The target is a barstar (barnase inhibitor) domain-containing protein from Cyanobacteriota: MEQITAQPGTKVFYLDGKKINSKQTFLKQAAEAMEIPTYFGANWDAFDECITDLTWCPAQRYVILYNHADIFAQAEPTQYQIALDILNSAKEYWEANHIPLKFLVINK

The starting antibody Fv, its heavy (H:) and light (L:) chains each numbered sequentially, is: VH: QITLKESGPTLVKPTQTLTLTCTFSGFSLSTRLIHFSWIRQPPGKALEWLALIINNDQKFNNPSLKSRLTVTKDTSKNQVVLTMTNMDPVDTATYYCARENLDLYFDYWGQGTLVTVSS VL: DIQMTQSPSSLSTSVGDRVTITCRASQGSSNNVAWYQQKPGKAPKLLIYEVSNLQSGVASRFSGSGSGTDFTFTISSLQPEDVATYFCQQSKYNSTTFGQGTKLEIK

A model of the two together, with the target as the first chain:
Amino acid sequence: MEQITAQPGTKVFYLDGKKINSKQTFLKQAAEAMEIPTYFGANWDAFDECITDLTWCPAQRYVILYNHADIFAQAEPTQYQIALDILNSAKEYWEANHIPLKFLVINK
Amino acid sequence: QITLKESGPTLVKPTQTLTLTCTFSGFSLSTRLIHFSWIRQPPGKALEWLALIINNDQKFNNPSLKSRLTVTKDTSKNQVVLTMTNMDPVDTATYYCARENLDLYFDYWGQGTLVTVSS
Amino acid sequence: DIQMTQSPSSLSTSVGDRVTITCRASQGSSNNVAWYQQKPGKAPKLLIYEVSNLQSGVASRFSGSGSGTDFTFTISSLQPEDVATYFCQQSKYNSTTFGQGTKLEIK
């Protein structure tokens, strides 16, 4: 697997959308990508707590790359929009704490 | 301290449009990750989910009623509004608004308002 | 969408008895099941979320279990104040659906 090289102080999380077609598979891929501790509850509340914590992978900035997001969006539209809502809210949370978080959805 | 209250007409004639407003207190709609649904219950029957509006204003309607339902949110007034077109006597029910967590479990409910549809 | 079939539709039993109510989902398998209590003229109250988690402020005699398509709600020792209708709910796919309810009475 090819790693994306980041600027110093940047953490990059890659979500392989080819493996994501549901809430369950999204949470699984996110936990792997972000190295979420084994106590992860595998629900949206737990994911929200984790994405706004990240104390196990501190950084000066965060980037989330999510390719083939259309697969999840078509399979479970409501769950997909909840995932995006959490990611957007996490971006706002980190910006208020002076740490940029960006997520990039790539539908290719 | 968190309360939800439904308001609107209690009697509607067939073919008319129903508009219900849910007003919140004890929190702001600008609070992070707040989601709302409209749910109805015909007298003596099961609960039926109608529509969801999530924090980012994305909207999801019950497929069986999709074309009849519109949900909007006004954060400046702490309100969520349901509009349901072409009312029919079978739509007679108690209508609830409810707040849910991120996993779509309804932890706070309004008291409900009975809407009767008759000529 | 997923249909939730709840059983029994009504139940009459004695104070102190163990009560069991089941829900079957038309498709498996998720931890997205909740249980609600509704008393006459009142809004539903959330008791159990994610199959088995007790909502804050809810008595410990209430519990939930299950997996796949089959889910169970239990009252370990029925109390007079537990007379109500109970509903299951799933929220896995594109919408939320409720079971048809179980009316619980004391004989």

All structures and binding outcomes here are computed predictions, not measurements.

## Trial 1: Two tyrosines

Can you estimate whether H:N56Y with H:D103Y improves, impairs or maintains binding?

Result: The pair likely impairs predicted binding, so the starting design remains the incumbent. In CDR-H3, H:Asp103 forms a salt bridge with target Lys23 and hydrogen-bonds to the backbone of target Trp44 and Asp45. In CDR-H2, H:Asn56 rests against target Asp85. A bulky, neutral ring seems a poor substitute for that carboxylate, but the variant cannot be placed reliably, and either change could be responsible.

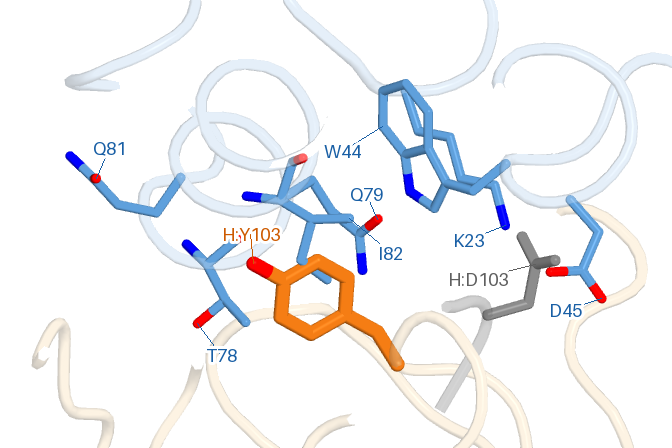
H:D103Y laid onto the earlier pose, with the old side chain gray, the new one orange, and target residues including Lys23, Trp44 and Asp45 blue. Dashes in these pictures mark polar contacts in a single prediction; some don't hold up in repeat predictions, and the text doesn't count them.

## Trial 2: A ring in CDR-H1

Rank H:H35Y against the incumbent: which binds the target more strongly?

Result: The variant is predicted to be far stronger, and becomes the incumbent. H:His35 only grazes target Asp85, whereas H:Tyr35 hydrogen-bonds to it, probably because its hydroxyl reaches farther. The pose also shifts, giving L:Glu50 a salt bridge with target Lys23 and L:Asn32 a hydrogen bond to target Gln79, so the benefit may extend beyond one bond.

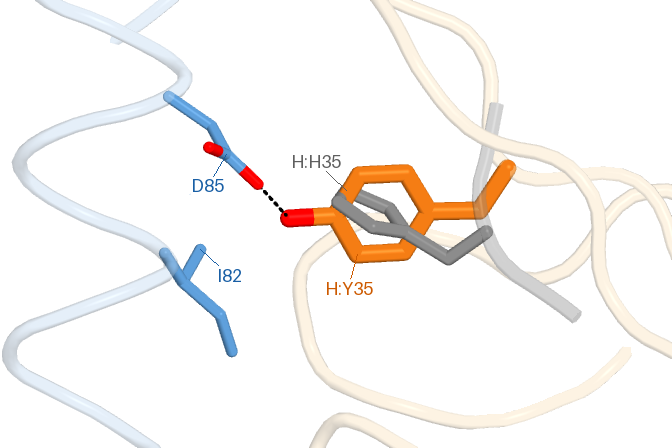
H:H35Y beside target Ile82 and Asp85.

## Trial 3: Hydrocarbon for charge

Is binding lost with H:R99L and L:E50I?

Result: Yes, predicted binding declines, and the incumbent stays. H:Arg99 in CDR-H3 pairs with target Asp45, and L:Glu50 in CDR-L2 with target Lys23. Leucine makes no lasting contact, and isoleucine hardly reaches the lysine. Removing two salt bridges plausibly explains the decline, though their shares cannot be separated.

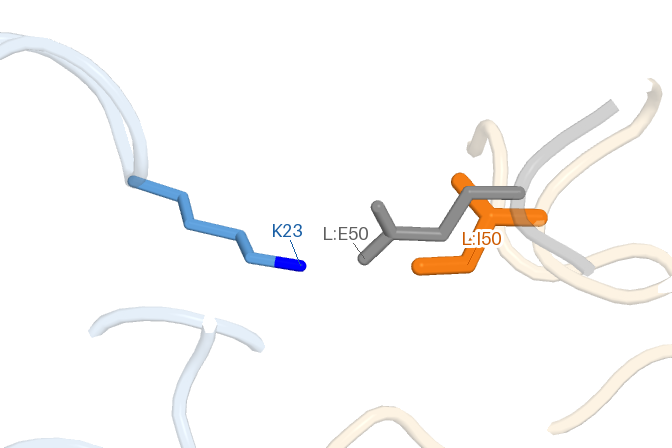
L:E50I beside target Lys23.

## Trial 4: Two small hydroxyls

Which direction does binding move with H:R32T and H:D103S?

Result: Steeply downward in the prediction, so neither change is kept. H:Arg32 in CDR-H1 forms a salt bridge with target Asp48, which threonine merely brushes. Serine gives up both the bridge from H:Asp103 to target Lys23 and its backbone hydrogen bonds. Polarity alone seems insufficient at one or both positions.

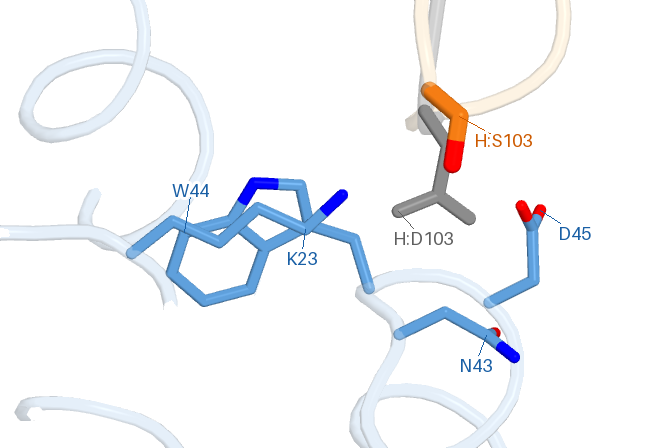
H:D103S with target Lys23, Asn43, Trp44 and Asp45.

## Trial 5: An acid in CDR-H1

How would you describe the impact of H:T31D on binding?

Result: Negligible, the prediction suggests, and the incumbent stands. H:Thr31 only skims target Tyr93, and aspartate finds no steady partner, as one might expect at the interface's edge. Other contacts rearrange, and the bridge from L:Glu50 to target Lys23 disappears without a net penalty.

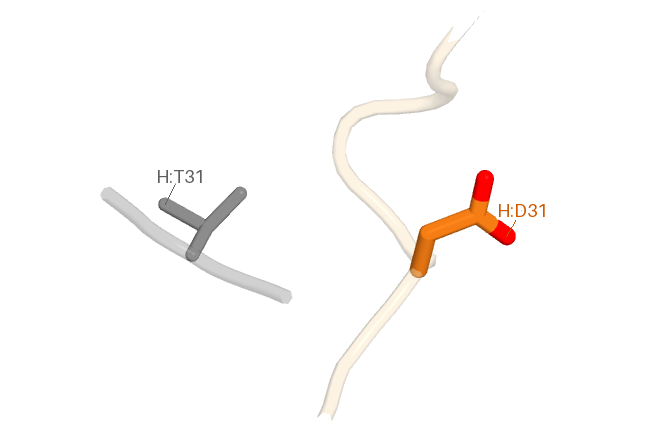
H:T31D, with the old binder laid onto the new pose and no target residue near enough to draw.

## Trial 6: An aromatic in CDR-H3

Would you expect H:L102Y to help this binder engage the target?

Result: No, it is predicted to hinder engagement greatly, so leucine stays. H:Leu102 nestles against target Trp44, Asp48 and Ile86. Tyrosine keeps these neighbors and adds target Asp45 and Ile82, but H:Leu33 loses target Ile86, and H:Asp103 now sits near the like charge of target Asp45. The larger ring may crowd the site even as it touches more of it.

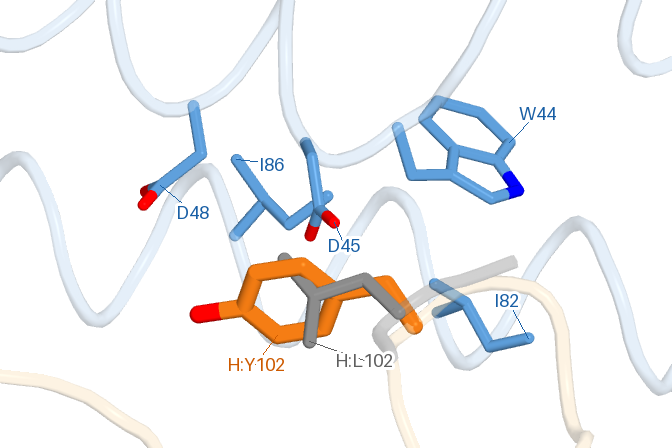
H:L102Y among target Trp44, Asp45, Asp48, Ile82 and Ile86.

## Trial 7: An amide for leucine

What is your estimate: does H:L33N improve, impair or maintain binding?

Result: It likely maintains predicted binding, and is not carried forward. H:Leu33 in CDR-H1 lies against target Asp85, Ile86 and Ser89, while asparagine only grazes target Asp45 and Asp48. In the shifted pose, H:Tyr35 gains packing and H:Asn55 hydrogen-bonds to target Asp85, which may compensate.

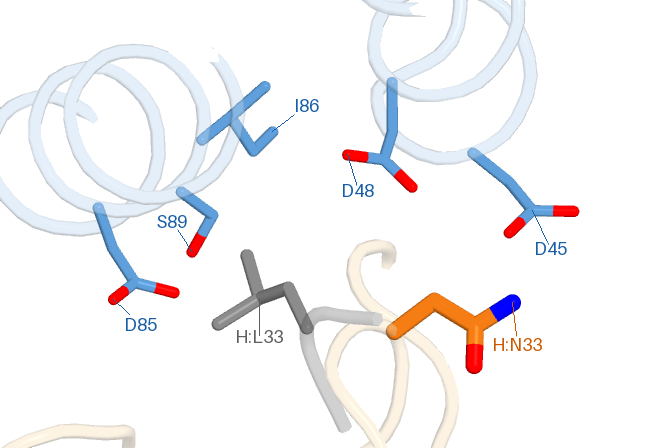
H:L33N with target Asp45, Asp48, Asp85, Ile86 and Ser89.

## Trial 8: A shorter acid

Which binds more strongly, the L:E50D variant or the incumbent?

Result: The incumbent is predicted to bind more strongly, and stays. Both acids form a salt bridge with target Lys23, so that contact does not explain the difference. H:Asp103 ends up near target Asp45, making repulsion a possible cause.

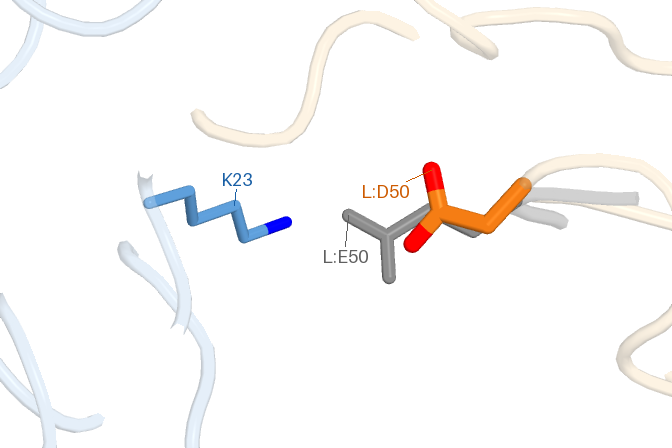
L:E50D beside target Lys23.

## Trial 9: Charges for leucines

Is binding lost with H:L33K and H:L102D?

Result: Yes, predicted binding falls sharply, and both leucines stay. Both contact target Ile86, and H:Leu102 also meets target Trp44. Burying charges against these nonpolar groups is probably costly, and H:Asp102 might repel target Asp48. The variant has no dependable pose to confirm either idea.

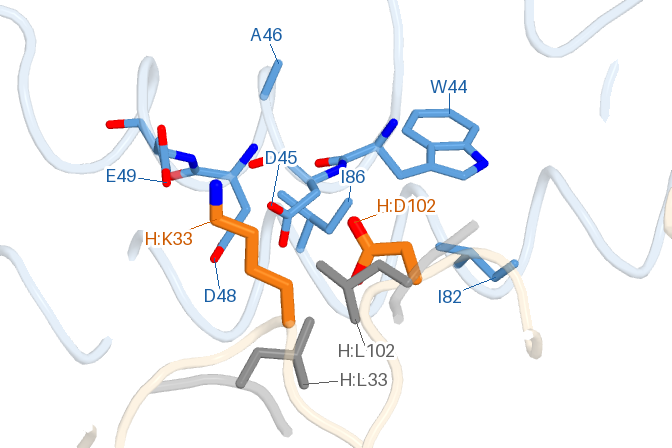
H:L102D and H:L33K laid onto the earlier pose, near target residues including Trp44, Asp48 and Ile86.

## Trial 10: CDR-H2 and CDR-L1

Which way does binding move with H:I54M and L:S30Y?

Result: Upward, by prediction, and the pair joins the incumbent. H:Ile54 scarcely reaches target Asp85, whereas the longer, flexible methionine settles against target Gln81 and Ile82. L:Ser30 has no steady partner, but tyrosine reaches target Gln24. Both may fill unused space, though the pose also shifts and neither change can take sole credit.

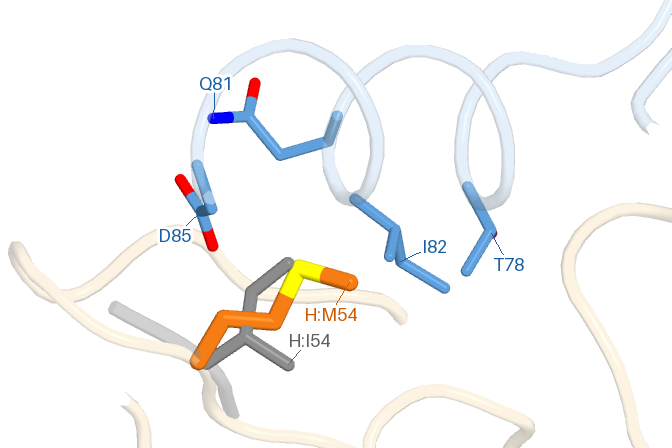
H:I54M with target Thr78, Gln81, Ile82 and Asp85, the old binder laid onto the new pose.

## Trial 11: Two branched side chains

How would you describe the effect of H:M54L with L:N94T?

Result: Most likely negligible for predicted binding, so the incumbent holds. Like methionine, leucine covers target Gln81 and Ile82, suggesting that either suits this patch. In CDR-L3, threonine keeps contact with target Pro77 but loses the hydrogen bonds from L:Asn94 to target Thr78. New CDR-H2 contacts with target Asp85 may offset that.

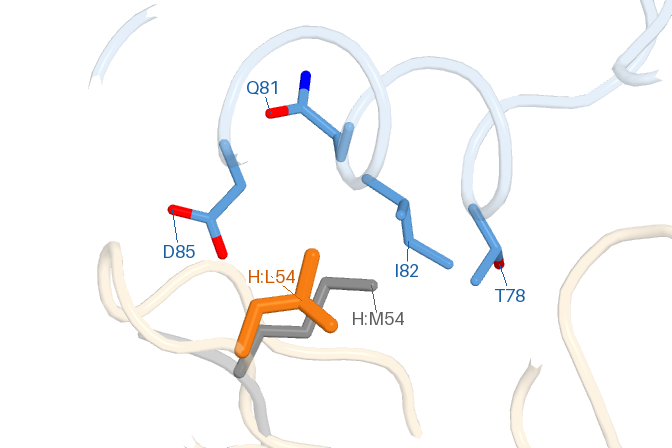
H:M54L with target Thr78, Gln81, Ile82 and Asp85.

## Trial 12: Light-chain tyrosines

Would you expect L:Y30N and L:Y93D to help engagement?

Result: No, modelled engagement seems unaffected, and both tyrosines stay. L:Asn30 loses the contact with target Gln24. In CDR-L3, L:Tyr93 leans on target Glu76 and bonds to target Thr78 through its own backbone. Aspartate spreads its contacts from target Glu76 to Gln79, with additional hydrogen bonds. The changes may cancel, or each may matter little.

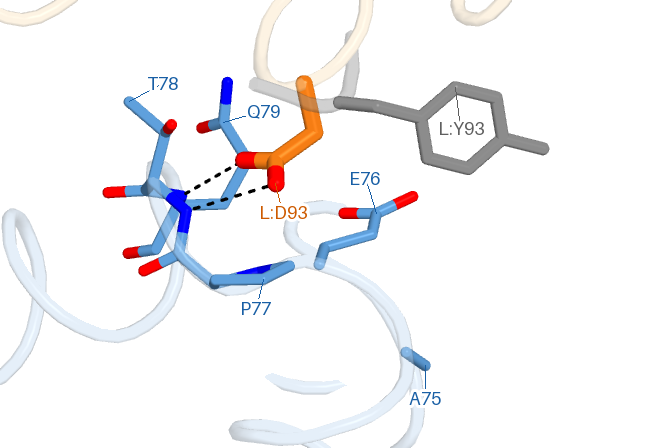
L:Y93D along target Ala75 through Gln79.

## Trial 13: Heavy-chain aromatics

Can you estimate whether H:Y35T with H:F60W improves, impairs or maintains binding?

Result: The pair is predicted to impair it severely, and is dropped. H:Tyr35 touches target Ile82 and hydrogen-bonds to Asp85, while H:Phe60 in CDR-H2 covers target Pro77, Thr78 and Gln81. Neither replacement holds a contact, and the pose shifts. Threonine is probably too short, and tryptophan may be too large.

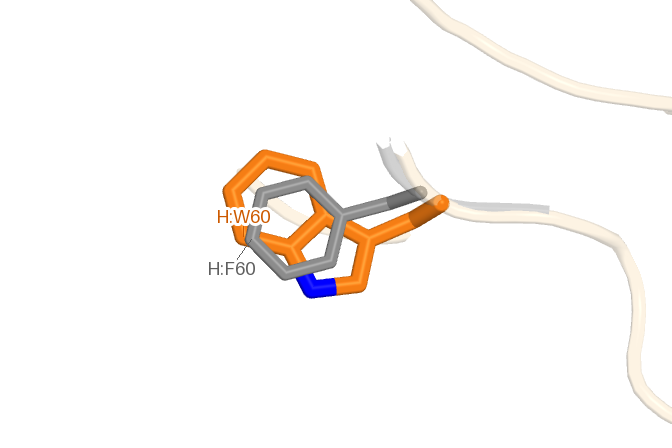
H:F60W, with the old binder laid onto the new pose and no target residue near enough to draw.

## Trial 14: CDR-L1 and CDR-L3

Rank L:S29I with L:K92Q against the incumbent: which binds more strongly?

Result: The variant appears stronger in the prediction, and becomes the incumbent. Neither L:Ser29 nor L:Ile29 contacts the target steadily. L:Lys92 only brushes target Glu76 and Gln79, whereas L:Gln92 hydrogen-bonds to the latter through its own backbone. L:Ser91 and L:Asn94 gain backbone bonds too, and L:Asn32 bonds to target Lys23. One or both changes may help position the loops.

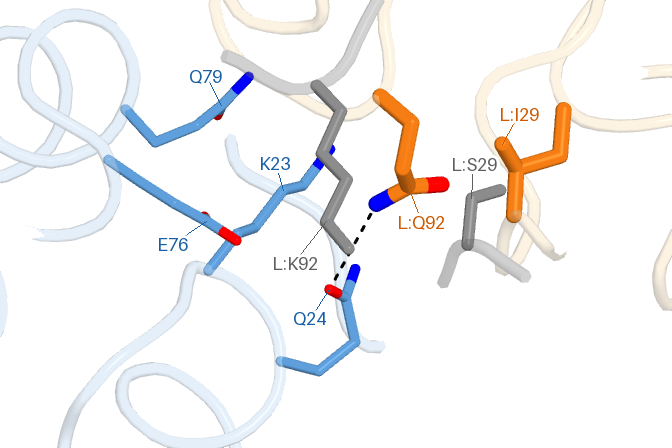
L:K92Q and L:S29I with target Lys23, Gln24, Glu76 and Gln79.

## Trial 15: A longer amide

Is binding lost with L:N32Q?

Result: No, predicted binding is preserved, and the incumbent stays. In CDR-L1, L:Asn32 hydrogen-bonds to target Lys23. Glutamine keeps that bond, lies against the lysine and also bonds to target Gln79. The cost of ordering a longer side chain may absorb the benefit.

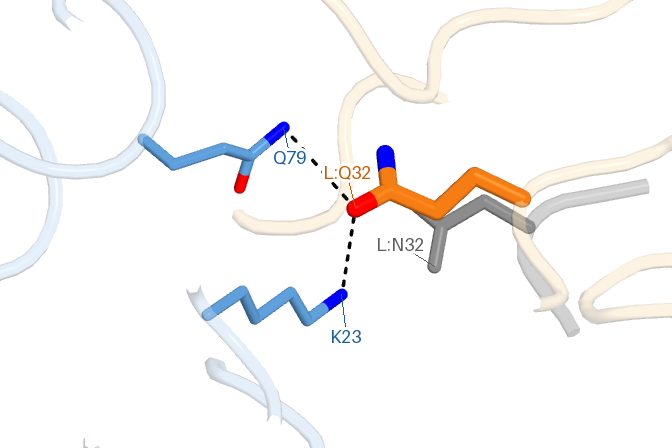
L:N32Q with target Lys23 and Gln79.

## Trial 16: Two changes in CDR-H1

Which direction does binding move with H:L33R and H:Y35H?

Result: Far downward, by prediction, so neither is kept. H:Arg33 trades leucine's packing against target Asp85, Ile86 and Ser89 for a salt bridge with target Asp48. H:His35 loses tyrosine's hydrogen bond to target Asp85. Trial 2 makes that reversal the leading suspect, though arginine may contribute.

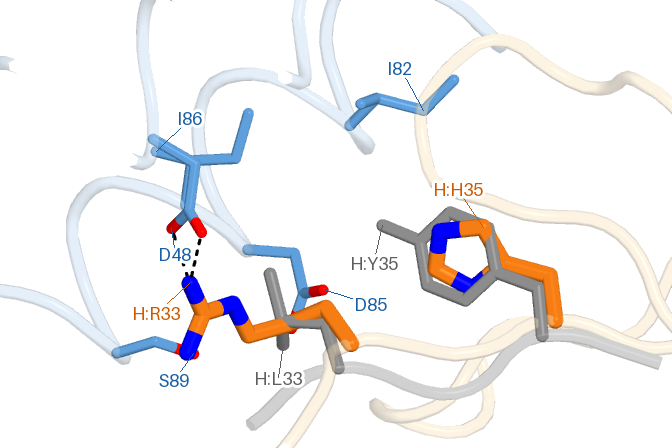
H:L33R and H:Y35H with target Asp48, Ile82, Asp85, Ile86 and Ser89.

## What the predictions favor

The best design, predicted to bind far better than the start, carries H:H35Y, H:I54M, L:S29I, L:S30Y and L:K92Q: VH: QITLKESGPTLVKPTQTLTLTCTFSGFSLSTRLIYFSWIRQPPGKALEWLALIMNNDQKFNNPSLKSRLTVTKDTSKNQVVLTMTNMDPVDTATYYCARENLDLYFDYWGQGTLVTVSS VL: DIQMTQSPSSLSTSVGDRVTITCRASQGIYNNVAWYQQKPGKAPKLLIYEVSNLQSGVASRFSGSGSGTDFTFTISSLQPEDVATYFCQQSQYNSTTFGQGTKLEIK

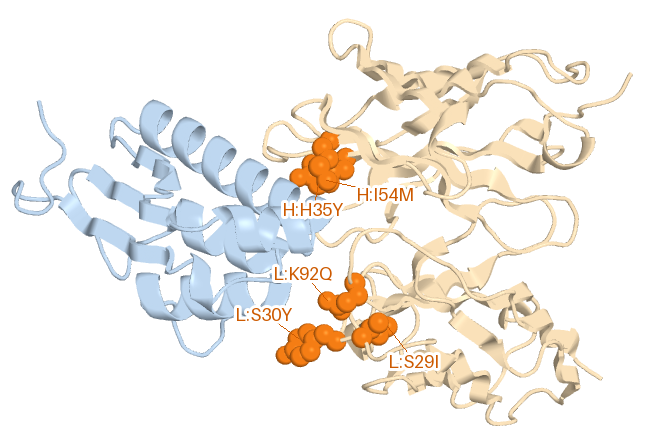
The final complex, with the target pale blue, the binder pale orange, and side chains that differ from the start as orange spheres.

So what does this target want? The predictions most clearly favor tyrosine at H:35, reaching target Asp85, and a compact nonpolar leucine at H:102, against target Trp44 and Ile86. Paired changes also support matched charges: H:Arg32 facing target Asp48, and H:Asp103 holding target Lys23 and the Trp44 and Asp45 backbone.

From target Glu76 to Ile82, the favored arrangement combines H:Phe60, methionine or leucine at H:54, and backbone hydrogen bonds from CDR-L3. Glutamate is preferred to aspartate at L:50, while H:31, H:33 and L:32 each tolerate the single change tried.

The predictions argue against shortening H:35, enlarging H:102, charging H:33 and H:102 together, or stripping out the charged pairings. Extra contacts alone do not ensure stronger predicted binding.